Scientist: The target is an NlpC/P60 family protein from Microbacteriaceae.

Target sequence: MEVDDAVLPADARDGYETISAAEIRRAQQRAAFAAYSGPSARDFLANPPYPSFSLDQVVQVALQYQGVPYVYGGGTPAGFDCSGFTMFVYAQFGVALPHSSRAQGAGGIPISRADARPGDIVAMDRGGHVGIYLGNNTMVHAPMPGRVVEIEAIWDPNAWFVRYGA

Starting minibinder: RPRRLSARELFEFFSALNAEDVEEAEAILRAHGVDFDPRGFIGASQEEYDEFLDSQPPEVRRLLA

Modelled complex:
């Protein structure tokens, strides 16, 4: 059941706490994290389900997580932030990425836009954001709180590309 | 009155945290009348972020909801 912000004013301040839609959403997210029993990125790195690295397969795996909510600090399908999403996908191929967009954008092999291929990491916002490149100026990424993993056009004209894995 | 950051402001705030741009993250909250040190969020795990946010005054929690 969803609760509208208009129905639950934030803290009615006669000494009682109230529930806002945002607080309910965060509680649901915490419950999802507590209930998650699948593999972590660390588990995948120990036993990768995809023993050979392939940029095309990175894309196919990444697209399976569309709809997963953005959660800051998240690194599992219970919720991802931008670098947690890329980290979780790449770990399935035995490739360790740091859980930091700044570190992901600063690492790897720099690739020109002309040479970038779907599956490469695209970085933007001076290292504040990353996604998985899909070609044609598009990416799949975990964008921001309140949204989900989705396909979006790359908005930063200064975006750059890095290659991991091979 | 109970106000969240706009979608654009939220994106900019979290992008600033990820870039470790403390001054920008502070400026975004200060534009809403809140002086707040965001360093407790930088590099936080999901659990650490939740714990730190839950410890904040209501005005901070509402902006970042």
């Amino acid at each position: 059941m969803e609760v509208d912000d208009a129905v639950l004013p934030a803290d009615a301040r006669d000494g009682y706490e109230t529930i806002s839609a945002a607080e309910i959403r965060r509680a649901q997210q915490r419950a999802a994290f507590a209930a998650y029993s699948g593999p972590s990125a660390r588990d995948f790195l120990a036993n990768p389900p995809y023993p050979s690295f392939s940029l095309d397969q990175v894309v196919q795996v990444a697209l399976q997580y569309q709809g997963v909510p953005y959660v800051y600090g998240g690194g599992t399908p219970a919720g991802f932030d931008c670098s947690g999403f890329t980290m979780f996908v790449y770990a399935q191929f035995g490739v360790a990425l740091p859980h930091s967009s700044r570190a992901q954008g600063a690492g790897g092999i720099p690739i020109s836009r002309a040479d970038a291929r779907p599956g490469d990491i695209v970085a933007m916002d001076r290292g504040g954001h990353v996604g998985i490149y899909l070609g044609n100026n598009t990416m799949v990424h975990a964008p921001m709180p309140g949204r989900v993993v989705e396909i979006e056009a790359i908005w930063d004209p200064n975006a750059w590309f890095v290659r991991y894995g091979a | 009155r109970p106000r969240r950051l706009s979608a654009r402001e939220l994106f900019e705030f979290f992008s600033a945290l990820n870039a470790e741009d403390v001054e920008e993250a502070e400026a975004i909250l200060r534009a809403h009348g809140v002086d707040f040190d965001p360093r407790g969020f930088i590099g936080a795990s999901q659990e650490e972020y939740d714990e730190f946010l839950d410890s904040q005054p209501p005005e901070v929690r509402r902006l970042l909801a």

Colleague: Every structure and effect here is a computed prediction; none comes from measurement.

Scientist: What do S15H, E20V and S45T do to the binder?

Colleague: The predicted effect is strongly negative, with no credible docking left. In the parent, S15 hydrogen-bonds to target D125 and E20 forms a salt bridge with target R102, while loop residue S45 only grazes the target. Valine cannot keep that charge pair, and histidine may crowd the serine's site.

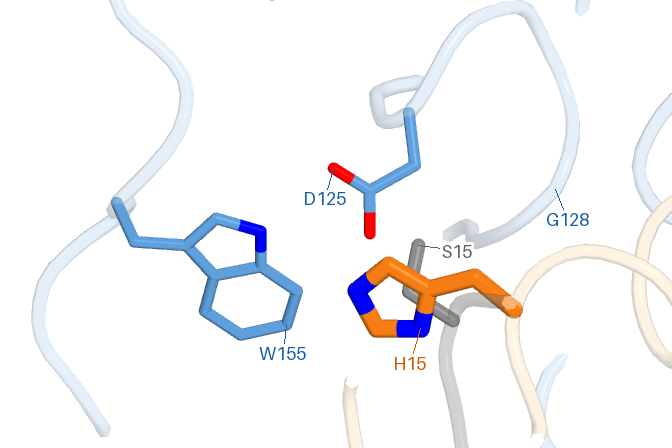
S15H near target D125, G128 and W155, with the old side chain gray, the new one orange and target residues blue. Dashes in these pictures mark polar contacts in a single prediction; the description keeps to bonds found in a majority of the models.

Scientist: And F11Q with L53F?

Colleague: This variant is predicted to bind much worse, and its placement is uncertain. F11, in helix 1, rests against target D125, H129, M144 and W155; L53, in helix 3, lies against target R26. Both contact patches change at once, so neither substitution can be blamed alone.

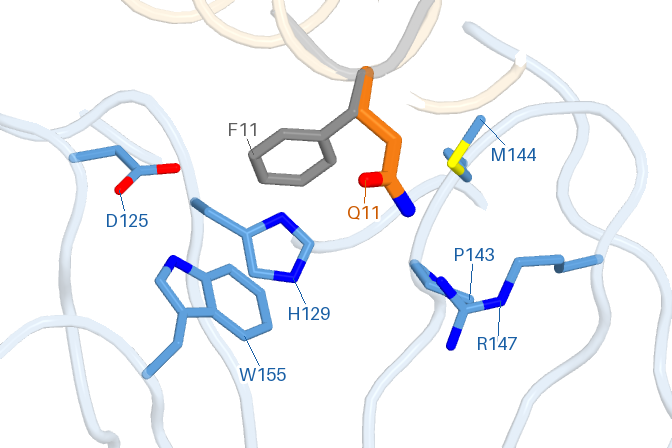
F11Q overlaid on the parent's pose, near target H129, M144 and W155.

Scientist: What about R4W and D21K?

Colleague: They are predicted to be highly deleterious, leaving no reliable complex. Both sit in binder loops, where R4 has no lasting contact and D21 just brushes target R126. Lysine might repel that arginine, but such sparse contacts explain little.

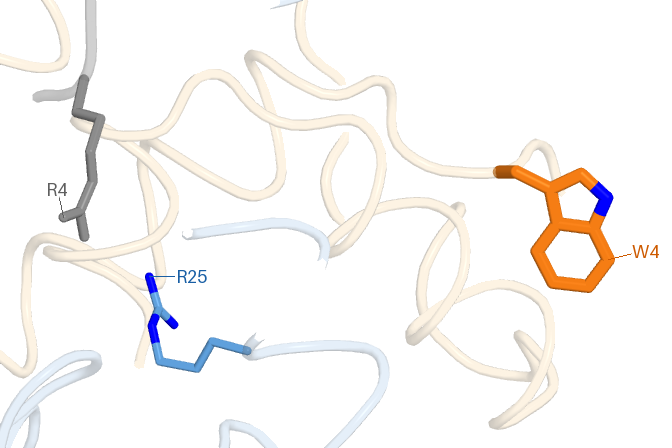
R4W overlaid on the parent's pose, with target R25.

Scientist: Suppose we combine D21L, A44D and R62Y.

Colleague: That is predicted to destabilize the complex severely, and no binding mode stands out. The original residues only skim the target: D21 at its R126, A44 at its Y72 and G73, R62 at its D11. The contacts offer no clear cause.

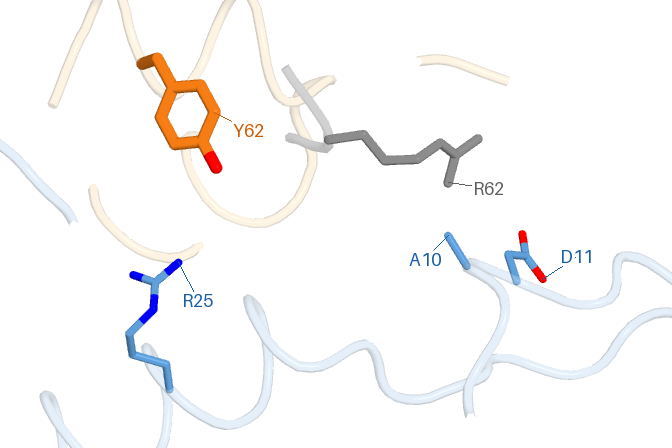
R62Y overlaid on the parent's pose, near target A10, D11 and R25.

Scientist: How do L10R and Q46P fare?

Colleague: The pair is predicted to be beneficial and becomes the parent. Binder position 10 trades contact with target M144 for a hydrogen bond to the backbone of target P145, though the arginine approaches the like-charged target R25. P46 keeps glutamine's contacts with target F33 and V71 and adds G73. A compact, nonpolar ring plausibly suits that patch, but either substitution could supply the gain.

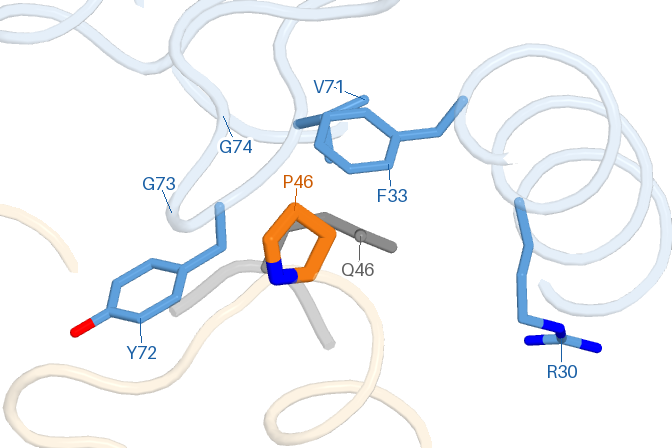
Q46P beside target F33, V71 and G73.

Scientist: Next, N18D and F41Y?

Colleague: Predicted binding is far worse, without a trustworthy pose. N18, in helix 1, sits against target G128 and hydrogen-bonds to its backbone. Aspartate loses the amide's donor and brings negative charge near target D81, which may be costly. Binder F41 bonds to target Y72 through its backbone, which tyrosine could in principle preserve.

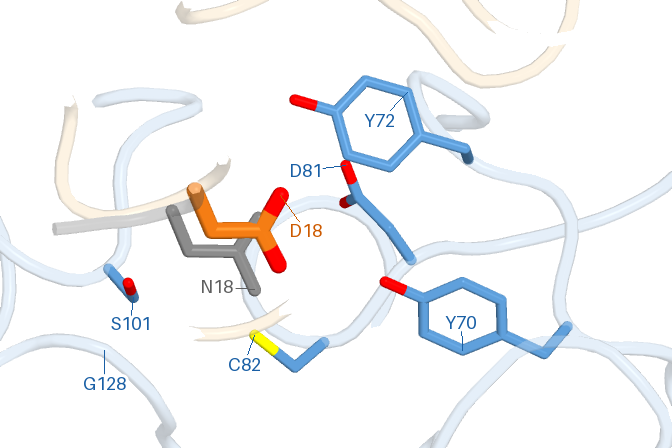
N18D overlaid on the parent's pose, near target Y70, D81 and G128.

Scientist: What happens with R10K and L17V?

Colleague: The predicted effect is negative and large; the binder finds no definite position. Lysine keeps the charge but may miss R10's bond to target P145. Binder L17 leans on target Y72, and the shorter, β-branched valine may both cover that ring less well and weaken helix 1.

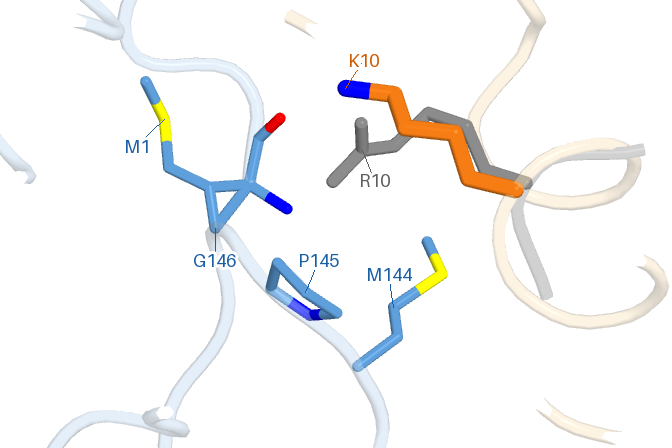
R10K overlaid on the parent's pose, near target M144 and P145.

Scientist: Take A7F, F11V and Y49V together.

Colleague: They are predicted to be very deleterious, with docking unresolved. The valines remove the binder's rings from two surfaces: F11 from target M144 and W155, and Y49 from target Y72. A7, which hardly reaches target M144, becomes bulky. Lost packing and new crowding are both plausible.

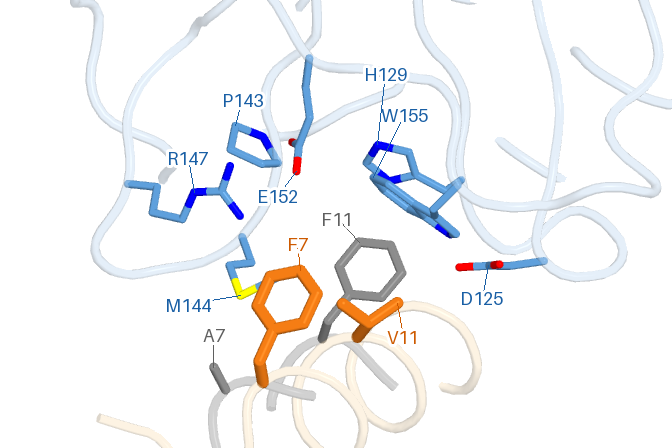
F11V and A7F near target H129, M144 and W155.

Scientist: And R1M with R62E?

Colleague: These are predicted to be neutral, so the parent stays. Neither binder position holds a steady contact before or after, which may be why even a charge reversal in helix 4 is tolerated.

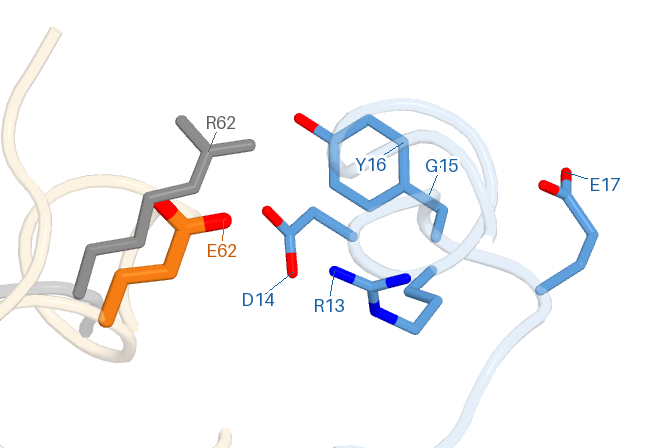
R62E with target R13 through E17.

Scientist: What do you make of D50T and R61Q?

Colleague: The variant is predicted to bind worse. D50, in helix 3, forms salt bridges with target R26 and R30, whereas threonine merely rests against R26. Binder R61 gives up its salt bridge to target E23 for a glutamine hydrogen bond to target R26. Losing complementary charges probably outweighs those replacements.

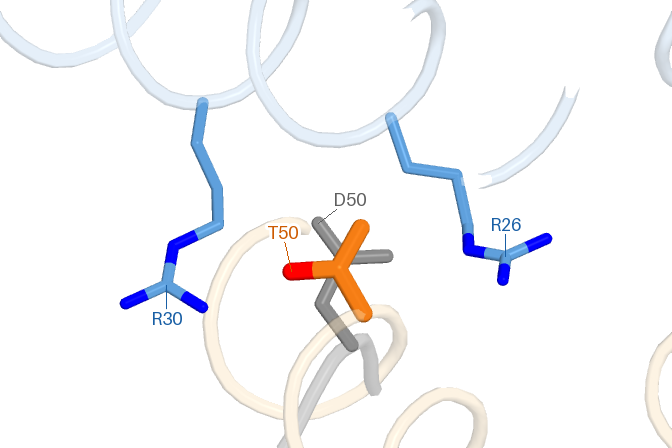
D50T beside target R26 and R30.

Scientist: How about R3A and A7E?

Colleague: They are predicted to stabilize the complex, and both carry forward. Binder position 3 makes no regular contact either way. In helix 1, E7 lies against target M144, which alanine scarcely reached. Glutamate's longer stem may add useful packing, although its effect isn't separated from that of R3A.

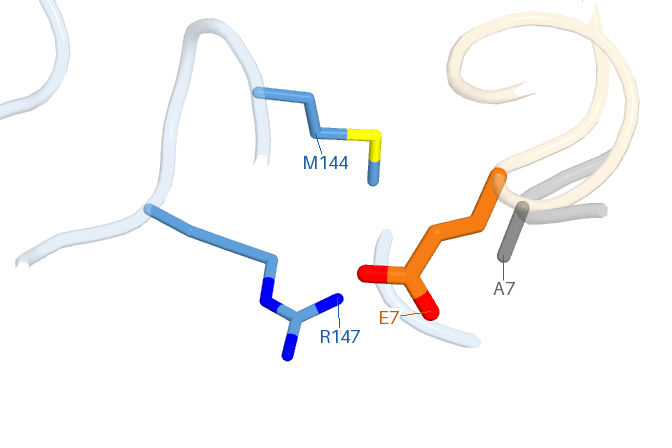
A7E near target M144 and R147.

Scientist: Then L5I and A44I?

Colleague: The predicted effect is negative. Binder I5 newly grazes target Y16, and I44, like alanine, only skims target Y72 and G73. Elsewhere, binder R10 and P58 gain contacts with target M144 and I19, and binder D50 swaps packing on target R26 for a backbone hydrogen bond. These shifts don't account for the decline.

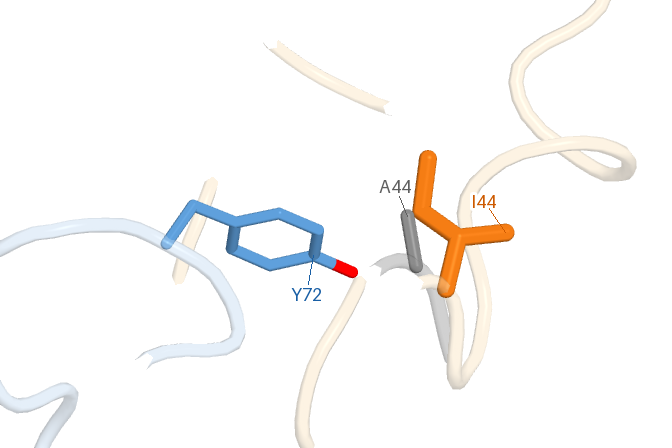
A44I beside target Y72.

Scientist: What of D54E and S55A?

Colleague: This pair is predicted to destabilize the complex greatly. The binder shifts, and E54 loses aspartate's salt bridge with target R26, as does binder D50. Position 55 touches nothing consistently before or after. Since the charge is conserved, side-chain length may matter in this part of helix 3.

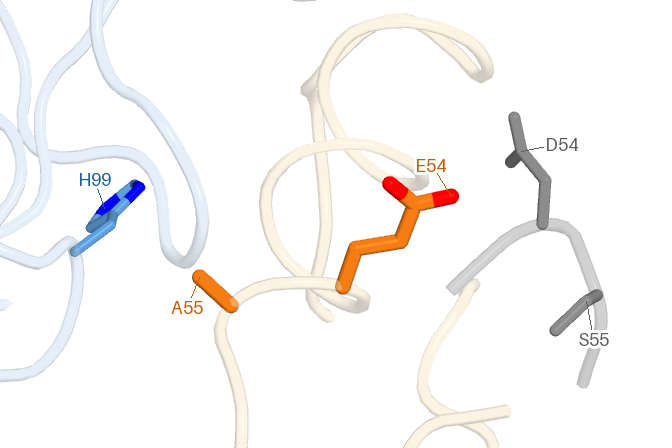
D54E and S55A with target H99, the old binder overlaid on the new pose.

Scientist: Consider S15A and P46D.

Colleague: Binding is predicted to be much worse, with no convincing arrangement. Alanine lacks the hydroxyl that bonds binder S15 to target D125, and aspartate puts a charge where P46 meets the nonpolar target F33 and V71. Either could be responsible.

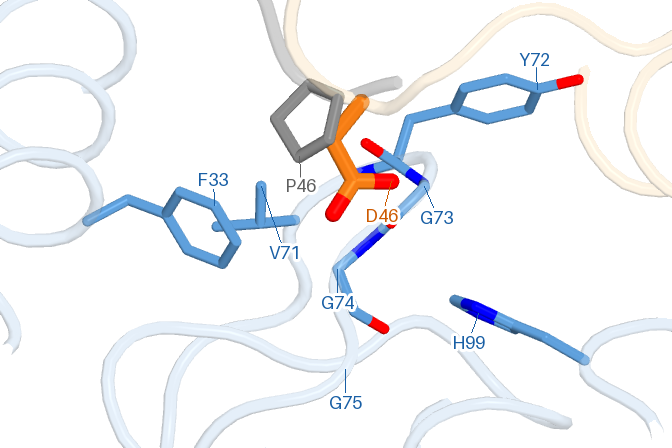
P46D overlaid on the parent's pose, near target F33, V71 and G73.

Scientist: What about R10S, F11Q and N18H?

Colleague: The trio is predicted to be beneficial and becomes the parent. Binder S10 gives up the bond to target P145 and just brushes target M144. Q11 loses target H129 but keeps M144 and W155, adding a hydrogen bond to the backbone of target P143. H18 trades its backbone bond with target G128 for a hydrogen bond to target Y70, and nestles against target Y72, D81, C82 and G128. Its ring may fill that pocket better. F11Q also appeared in a deleterious pair, so its value may depend on its companions.

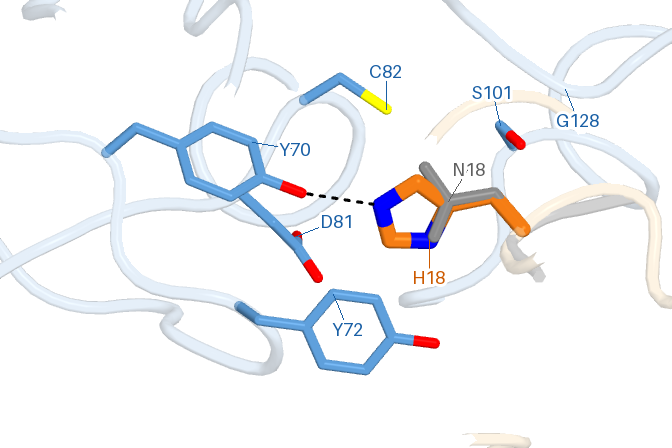
N18H among target Y70, Y72, D81, C82 and G128.

Scientist: And E7K, L53N and P58L?

Colleague: Their predicted effect is sharply negative, and the docking becomes unreliable. Binder E7 rests on target M144, and lysine there might be repelled by the nearby target R147. Asparagine removes L53's nonpolar surface from target R26, while P58 only grazes target I19. No single cause is isolated.

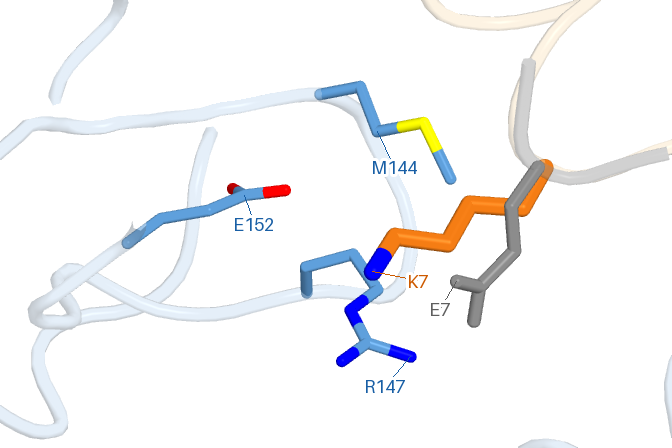
E7K near target M144, R147 and E152.

Scientist: How does R4H with H18S turn out?

Colleague: It is predicted to be strongly deleterious, with no dependable pose. Binder R4 has no stable contact, so suspicion falls on position 18, where serine is probably too small to span target Y70, Y72 and C82. Still, an earlier variant changing R4 also fared badly.

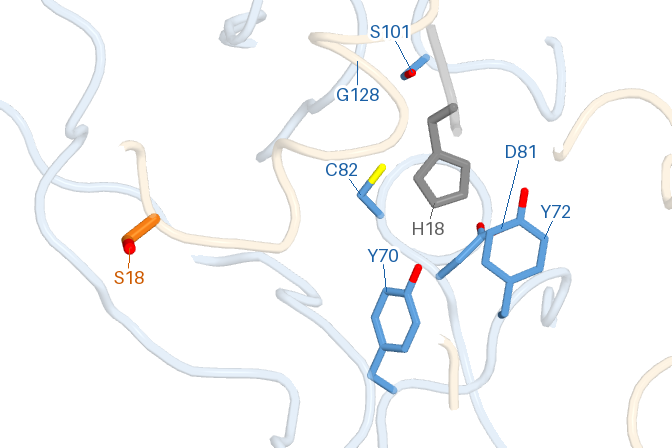
H18S overlaid on the parent's pose, near target Y70, Y72 and C82.

Scientist: What do A44Y and P46Y do?

Colleague: The variant is predicted to bind far worse. Binder Y44 still hardly touches the target, and Y46 retains target F33 and V71 while forming a backbone hydrogen bond with target G73. Other backbone bonds appear, but binder A19 loses its bond to target R102, and binder R4 nears the like-charged target R25. Those changes don't readily explain so large a drop.

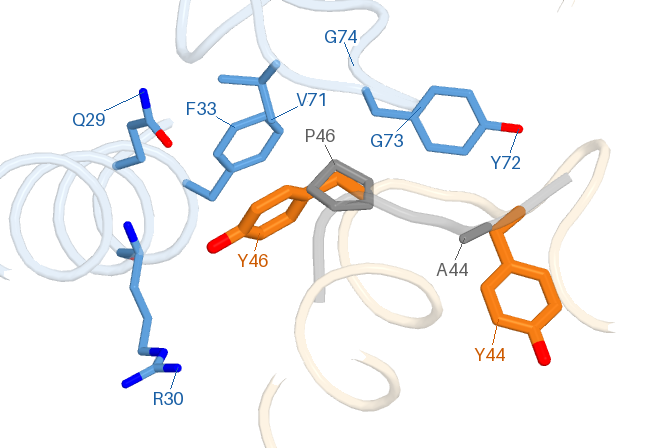
P46Y and A44Y near target F33, V71, Y72 and G73.

Scientist: And R62Q with A65S?

Colleague: The predicted effect is neutral, and the parent is kept. Binder position 62 loosens its contact with target I19, and position 65 loses its backbone bond to target R25. Binder D21 gains a salt bridge with target R126, perhaps compensating.

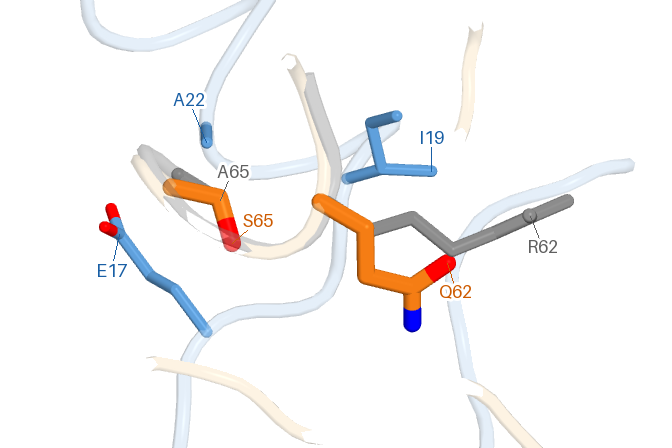
A65S and R62Q near target E17, I19 and A22.

Scientist: Which design is best overall?

Colleague: The one carrying R3A, A7E, L10S, F11Q, N18H and Q46P. It is predicted to bind far better than the start, with a confidently modelled interface.

Its sequence: RPARLSERESQEFFSALHAEDVEEAEAILRAHGVDFDPRGFIGASPEEYDEFLDSQPPEVRRLLA

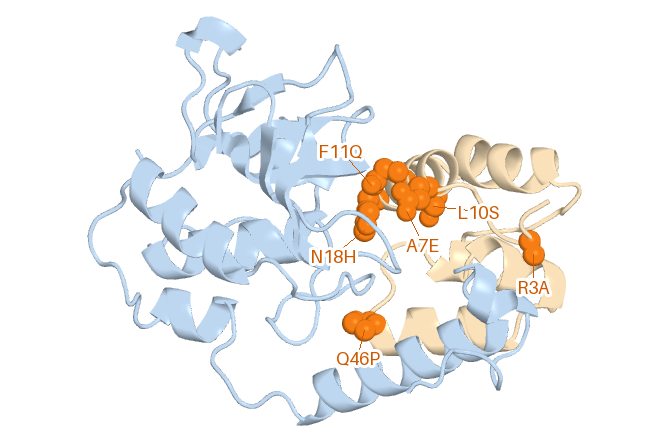
The final complex, with the target pale blue, the binder pale orange and side chains that differ from the start as orange spheres.

Scientist: So what does this target want from a binder?

Colleague: The predictions favor aromatic and aliphatic side chains around target Y72, supplied by binder F14, L17 and Y49, with histidine at 18 reaching target Y70. Along helix 1, they favor a small hydroxyl at 15 for target D125, and side chains long enough at 7 and 11 to lie against target M144, here glutamate and glutamine. In helix 3, compact proline at 46 suits target F33 and V71, and leucine at 53 covers target R26.

They also favor matched charges: binder D50 and D54 for the target's R26 and R30 patch, binder E20 for target R102, and binder R61 for target E23. Positions 1 and 65 look more forgiving.

Because substitutions came in groups, the cautions are inferences. The predictions disfavor breaking those salt bridges, lengthening D54, shrinking the residues around target Y72, placing an acid at 18 or 46, and enlarging A44.